# A nanobody against a DUF465 domain-containing protein

A methionine in a loop of the target, just ahead of a helix, lay among several hydrophobic side chains of the starting nanobody (VHH). The target was a DUF465 domain-containing protein from Pseudomonadota. All complexes were modelled, and the binding outcomes were predicted from them rather than measured.

Target sequence: MRMNVDTDHPAANEPMPAQMRLSILKDRHRALDRELIDLQLQPLADQLHIRRLKREKLRLRDAIEFLKDEIVPDIDA

Starting nanobody: QVQLQESGGGLVQPGGSLTLSCAASGYTLSTSNVGWFRQAPGKENEGVAAIFPSSGSTTYADSVKGRFTISRDNAKDTVYLRMNSLKPEDTAIYYCASLRIGPNLQIQPLYWGQGTQVTVSS

This is the structural model for those sequences.
């Protein structure tokens, strides 16, 4: 059975292009970085929430560095 | 049941412009990562542009940067791709997709539209 969610789309089972994956992760990391800066300036900010965001930011950084090692964006010819 | 639908494709001359639209039923695009992708015959799927839900941040493939603009109208729950200065190499089927960052930080396409054809030819 093929459906537009998973099975009948020509690219449904293809991996996400590596450059797009990198860009998405970088944008999320930037967004978290800005959010954390703003939250850490607020005296009543939810500290459990801040800790969760910091953990996500670290995981994103590691994933971004791993994905950069898999991509060869510019090669000297 | 979730359905994404692209529209706005067509035949255009080099240097021309088109605006593609992506709408959803059974799903909310305004709270999702949404990406535009394209696939030309015989080529791999290429990510073109994406928009982030909370900040409205955008990202573009180098091949379209400066020519394409992704945007979102939250009142209509619709995502757009404005394509300017079109070239023959932009010819492809264009798809919108909702994207999730999964638990292992993989990017997971959840839903794809059926696609809309863009043809750039003189």
């Amino acid at each position: 059975m093929r459906m537009n969610v998973d099975t009948d789309h020509p690219a449904a089972n293809e991996p996400m292009p590596a450059q797009m994956r990198l860009s998405i992760l970088k944008d999320r990391h930037r967004a978290l970085d800005r959010e954390l800066i703003d939250l850490q300036l607020q005296p009543l900010a939810d500290q459990l929430h801040i800790r969760r965001l910091k953990r996500e930011k670290l995981r994103l950084r590691d994933a971004i560095e791993f994905l950069k090692d898999e991509i060869v964006p510019d090669i000297d010819a | 049941q979730v359905q994404l639908q692209e529209s706005g494709g067509g035949l255009v001359q080099p240097g021309g412009s088109l605006t593609l639209s992506c709408a959803a039923s059974g799903y909310t695009l305004s709270t999702s990562n949404v990406g535009w992708f394209r696939q030309a015959p015989g080529k791999e799927n290429e990510g073109v542009a994406a928009i982030f839900p909370s900040s409205g941040s955008t990202t573009y493939a180098d091949s379209v940067k400066g020519r394409f603009t992704i945007s979102r109208d939250n009142a209509k729950d619709t995502v757009y791709l404005r394509m300017n200065s079109l070239k023959p190499e932009d010819t492809a089927i264009y798809y919108c997709a909702s994207l999730r960052i999964g638990p292992n930080l993989q990017i997971q396409p959840l839903y794809w539209g059926q696609g809309t054809q863009v043809t750039v030819s003189s």

Numbering ran sequentially along each chain, without an antibody scheme.

## CDR3 and its helical contacts

The first design, L110R, replaced a CDR3 leucine that grazed target V5. Predicted binding was about unchanged, and the starting design remained the running best. The variant could not be placed reliably, leaving the arginine's contacts unknown.

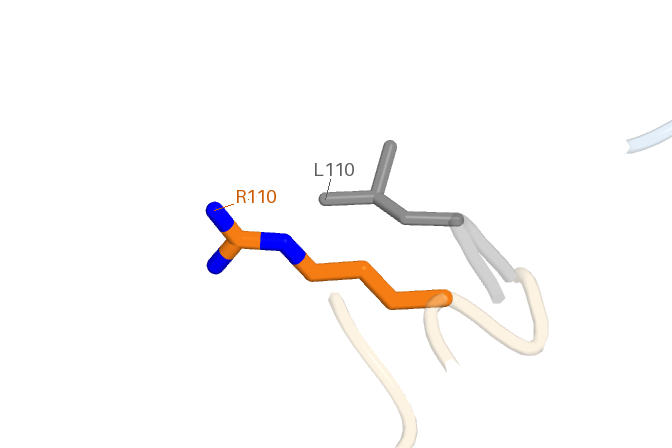
L110R is shown with no target residue near enough to draw; close-ups colour old side chains gray, new ones orange and target residues blue. The close-ups each come from a single predicted structure, whose polar contacts are dashed; the description keeps to bonds found in a majority of the models.

L110Q put a neutral, polar side chain at the same position near target V5. It too scored level with the running best. The glutamine found no lasting partner, and although binder S55 gained a hydrogen bond to target D27, position 110 itself seemed to contribute little.

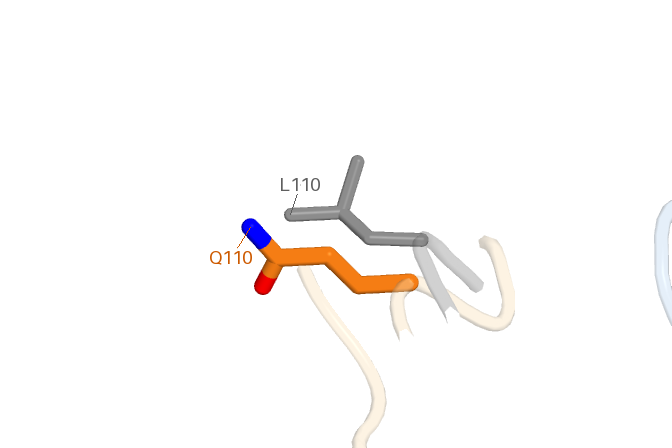
L110Q is shown with no target residue within drawing range.

L105M changed a CDR3 leucine that rested against target R59, L60 and A63. It outperformed the starting design in silico and became the running best. Methionine kept the same partners, and its longer, flexible chain may have fitted this helical patch more comfortably. Elsewhere, binder S55 hydrogen-bonded to target D27, while binder P109 and W112 met target A11 and D6, respectively.

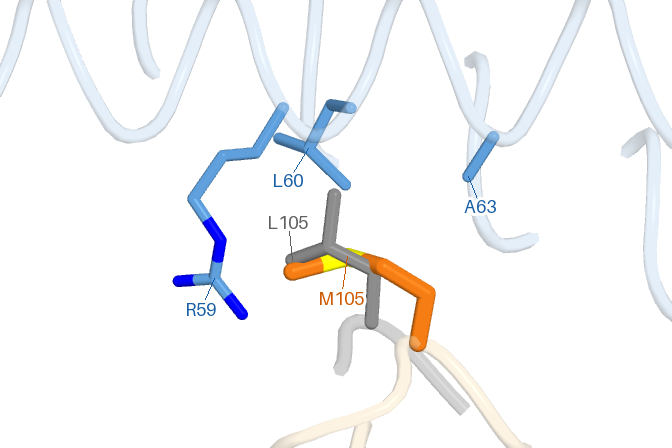
L105M is shown with target R59, L60 and A63.

## CDR2 and the hydrophobic patch under CDR3

S54H+T59D+I107L altered both loops. In CDR2, S54 had hydrogen-bonded to target D27, and T59 had lain against M20 and S23, hydrogen-bonding to the latter. In CDR3, I107 had covered target M16, R21, I24 and L25. The combination was predicted to weaken binding and was dropped. No dependable pose emerged. Lost hydrogen bonds or a charge beside M20 could have been responsible, but the substitutions were not tested separately.

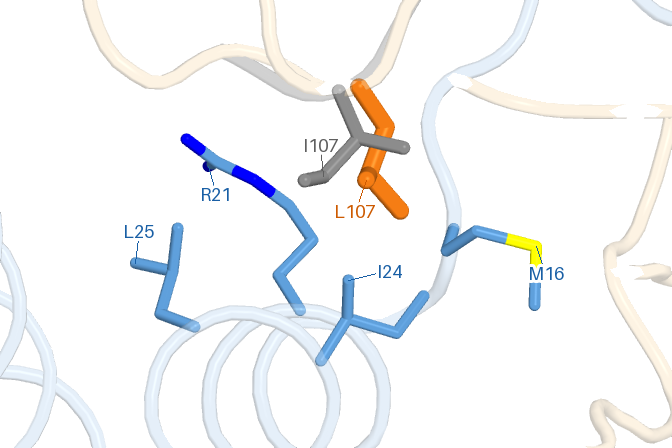
I107L is shown with target M16, R21, I24 and L25.

F52A+S54N+I107V revisited positions 54 and 107, with the same prior contacts, and removed a CDR2 ring that lay across target S23, I24 and D27. The modelled interface improved greatly, making this the running best. A52 touched only D27, while N54 hydrogen-bonded to D27, including through the backbone, and reached A31. V107 retained M16, R21 and I24, and binder N33 and A50 settled against target I24 and M20, respectively. Smaller side chains may have let the helix sit closer, though no substitution could be credited alone.

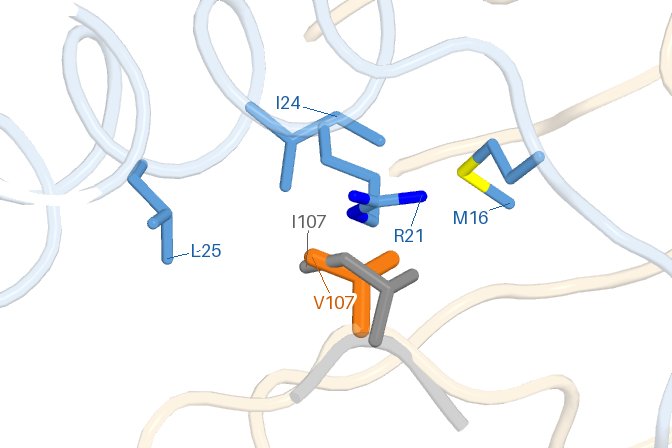
I107V is shown against target M16, R21, I24 and L25.

V107N exchanged the valine on target M16, R21 and I24 for an amide of similar size. This design was expected to be a much weaker binder and was discarded. Its pose was uncertain, but burying a polar group against methionine and isoleucine would probably cost hydration without supplying hydrogen-bond partners.

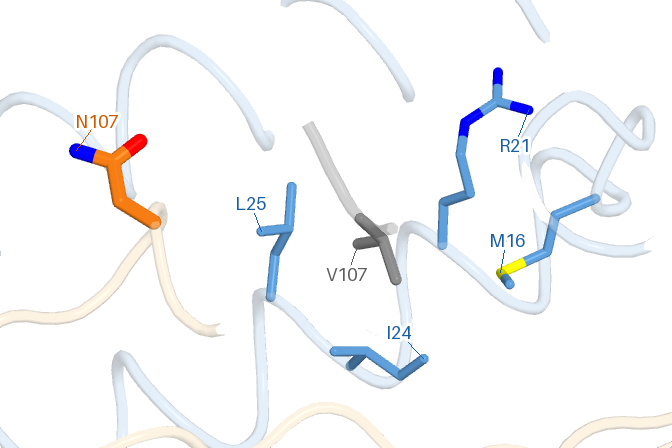
V107N, laid onto the earlier design's pose, is shown with target M16, R21, I24 and L25.

## Around the edges of the site

In G56P+P109S+Y111V, CDR2 G56 had brushed target D27, CDR3 P109 had rested on A11 and A12, and Y111 had lacked a stable contact. The design scored far below the running best. Without a trustworthy pose, the cause stayed open. Replacing glycine with proline and proline with serine could have reshaped both loops.

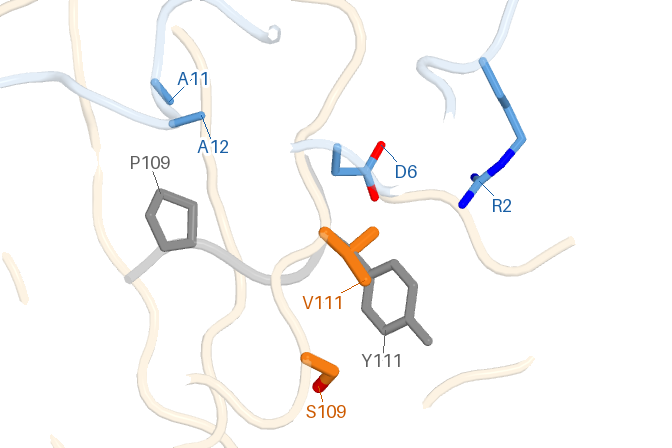
P109S and Y111V, overlaid on the earlier design's pose, are shown with target R2, D6, A11 and A12.

N33D+S55P+L99N touched every CDR. Binder N33 had met target I24, S55 had hydrogen-bonded to D27, and L99 had leaned on M16. The variant underperformed badly in silico and was set aside. It gave no reliable pose, but each change had a plausible cost: aspartate brought negative charge near D27, proline lacked serine's hydrogen-bond donors, and asparagine was a polar partner for M16.

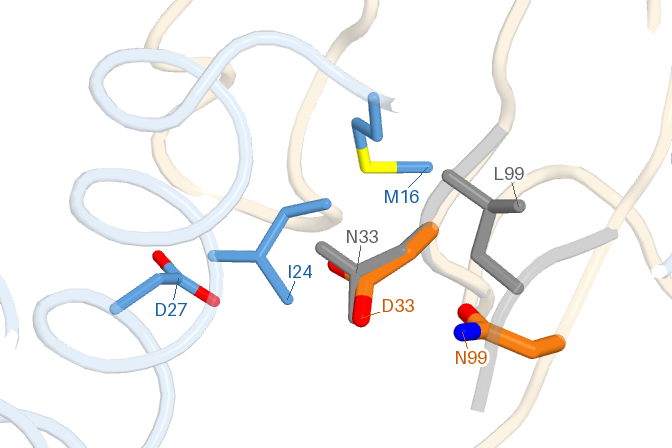
N33D and L99N, placed on the earlier design's pose, are shown with target M16, I24 and D27.

N104Y enlarged a CDR3 residue that only skimmed target R59. Predicted binding hardly moved, and the running best stood. The tyrosine made no persistent contact, so its extra surface apparently went unused.

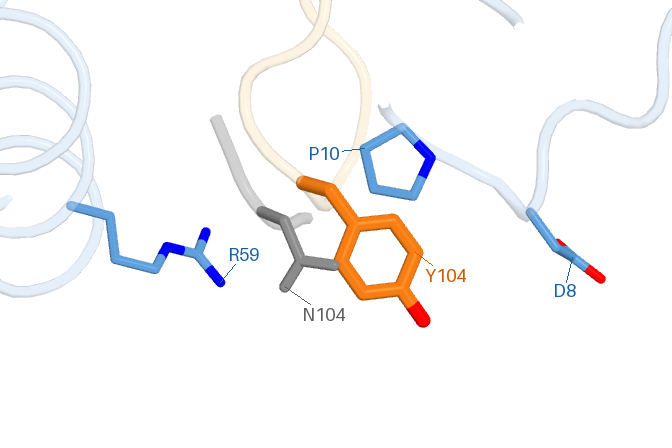
N104Y is shown with target D8, P10 and R59.

S57Q lengthened a CDR2 side chain in faint contact with target S23. The design performed about as well in silico and was not kept. Glutamine touched S23 just as lightly, consistent with a position at the rim.

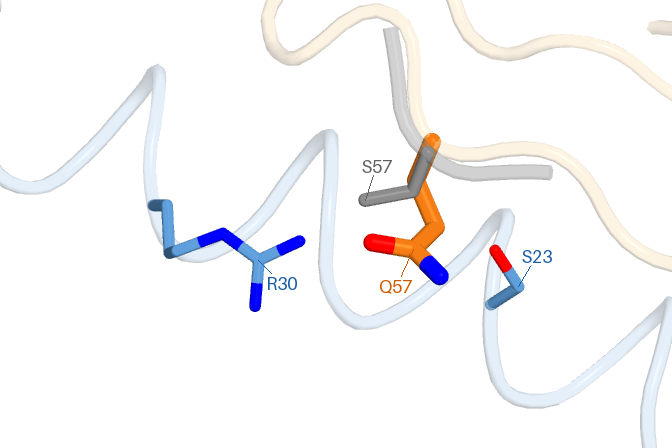
S57Q is shown with target S23 and R30.

## CDR3 and its neighbours

N33M+P103D+V107W replaced the CDR1 asparagine on target I24, a CDR3 proline with a backbone hydrogen bond to R59, and the valine on M16, R21 and I24. It was predicted to weaken binding sharply and was abandoned. No pose could be trusted. Tryptophan may have been too bulky, or losing proline may have loosened CDR3, among other possibilities.

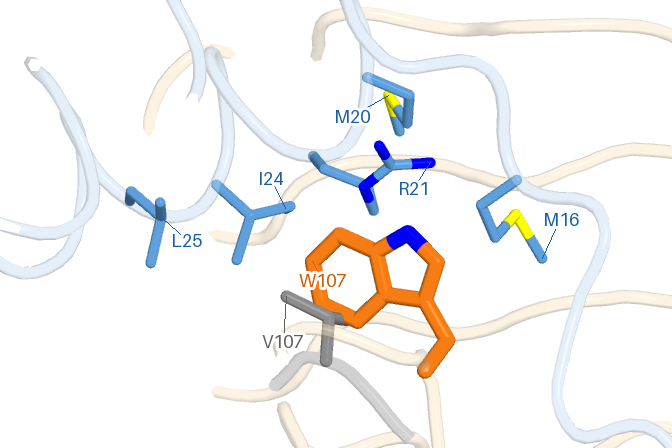
V107W is shown with target M16, M20, R21, I24 and L25.

Y111G removed a CDR3 side chain with no consistent target partner. The modelled interface deteriorated, and the tyrosine stayed. Glycine made no stable contact either, but the nearby framework lost several: F37 with target E14, N45 with P10, and the hydrogen bond from W112 to H9. Binder E44 also came near the like-charged target E14. Glycine's flexibility may have unsettled the base of CDR3.

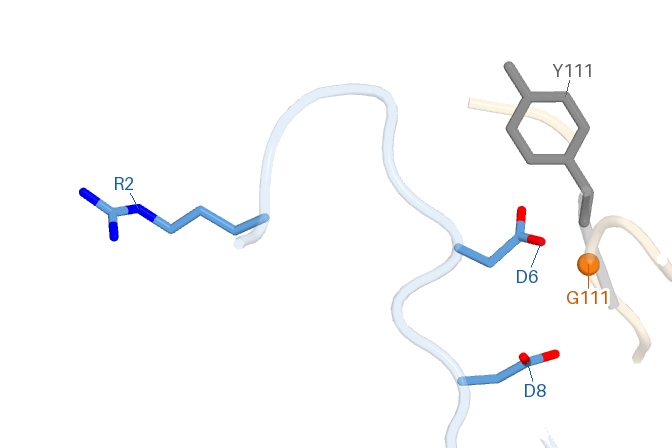
Y111G is shown with target R2, D6 and D8.

N104M tried a flexible hydrophobic chain where asparagine had grazed target R59. It scored alongside the running best and was not adopted. Like tyrosine, methionine found no steady partner, suggesting that this side chain mattered little.

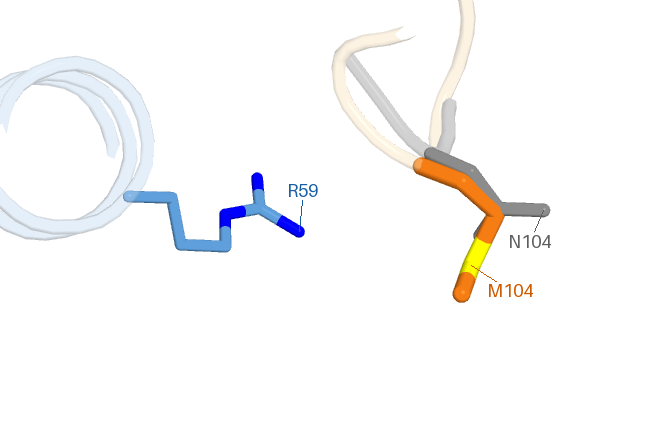
N104M is shown beside target R59.

## The CDR2 turn and the CDR3 stem

N54M+G56D+V107P changed the asparagine that hydrogen-bonded to target D27 and touched A31, the glycine at the edge of D27, and the valine on M16, R21 and I24. The result fell far below the running best in silico. M54 lost the D27 hydrogen bonds and merely brushed R34, while D56 found no stable partner. P107 still covered the hydrophobic patch, including L25. This pointed toward CDR2, where an acid had also been added near D27, although proline could have strained CDR3.

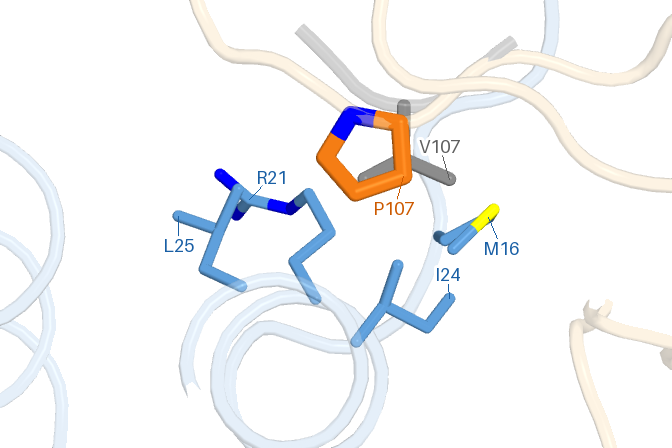
V107P is shown with target M16, R21, I24 and L25.

P53V replaced a CDR2 proline that lightly touched target D27. It was predicted to strengthen binding and became the running best. Valine touched D27 no more firmly, and binder F37 lost its contact with target E14, so the contacts did not explain the gain. Releasing proline's backbone constraint may have helped the neighbouring N54 and S55.

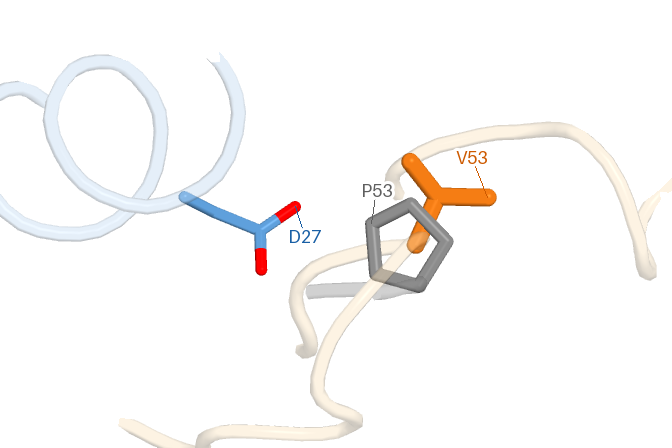
P53V is shown beside target D27.

Y111V was then made alone, with the tyrosine now resting on target N4. Predicted binding stayed about the same, and the running best was retained. Valine had no lasting contact, so the ring appeared dispensable. Unlike glycine, valine favours an extended backbone and may have preserved the stem's shape.

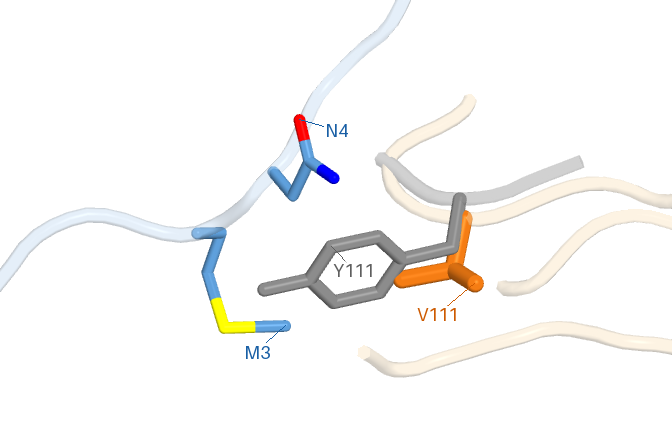
Y111V is shown with target M3 and N4.

## What this target wants

The best design carried F52A+P53V+S54N+L105M+I107V. It scored far above the starting nanobody, with moderate confidence in its modelled interface.

Final nanobody: QVQLQESGGGLVQPGGSLTLSCAASGYTLSTSNVGWFRQAPGKENEGVAAIAVNSGSTTYADSVKGRFTISRDNAKDTVYLRMNSLKPEDTAIYYCASLRIGPNMQVQPLYWGQGTQVTVSS

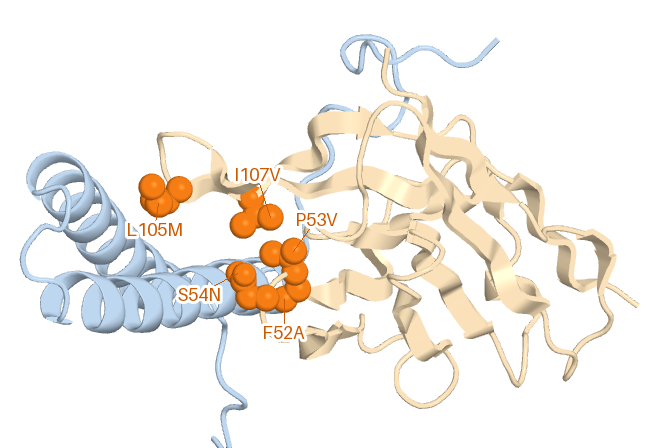
The final complex is shown with the target pale blue, the binder pale orange and side chains that differ from the start as orange spheres.

The predictions favored hydrophobic cover for target M16, M20, I24 and L25, supplied by binder F37, A50, L99, I101 and a compact nonpolar residue at 107. They favored methionine over leucine at 105, against target R59, L60 and A63, alongside the backbone hydrogen bond from binder P103 to R59. At target D27, the preferred arrangement had neutral hydrogen-bond donors, binder N54 and S55, preceded by a small A52 and valine in place of proline at 53. Framework Y95, W112 and G113 met the target's loop around H9.

The clearest things to avoid, by prediction, were asparagine at 107 and glycine at 111. Great bulk at 107, new prolines or acids in CDR2, and loss of the donors facing D27 were also suspect, though seen only in combinations. The substitutions tried at 57, 104 and 110 offered no computed gain.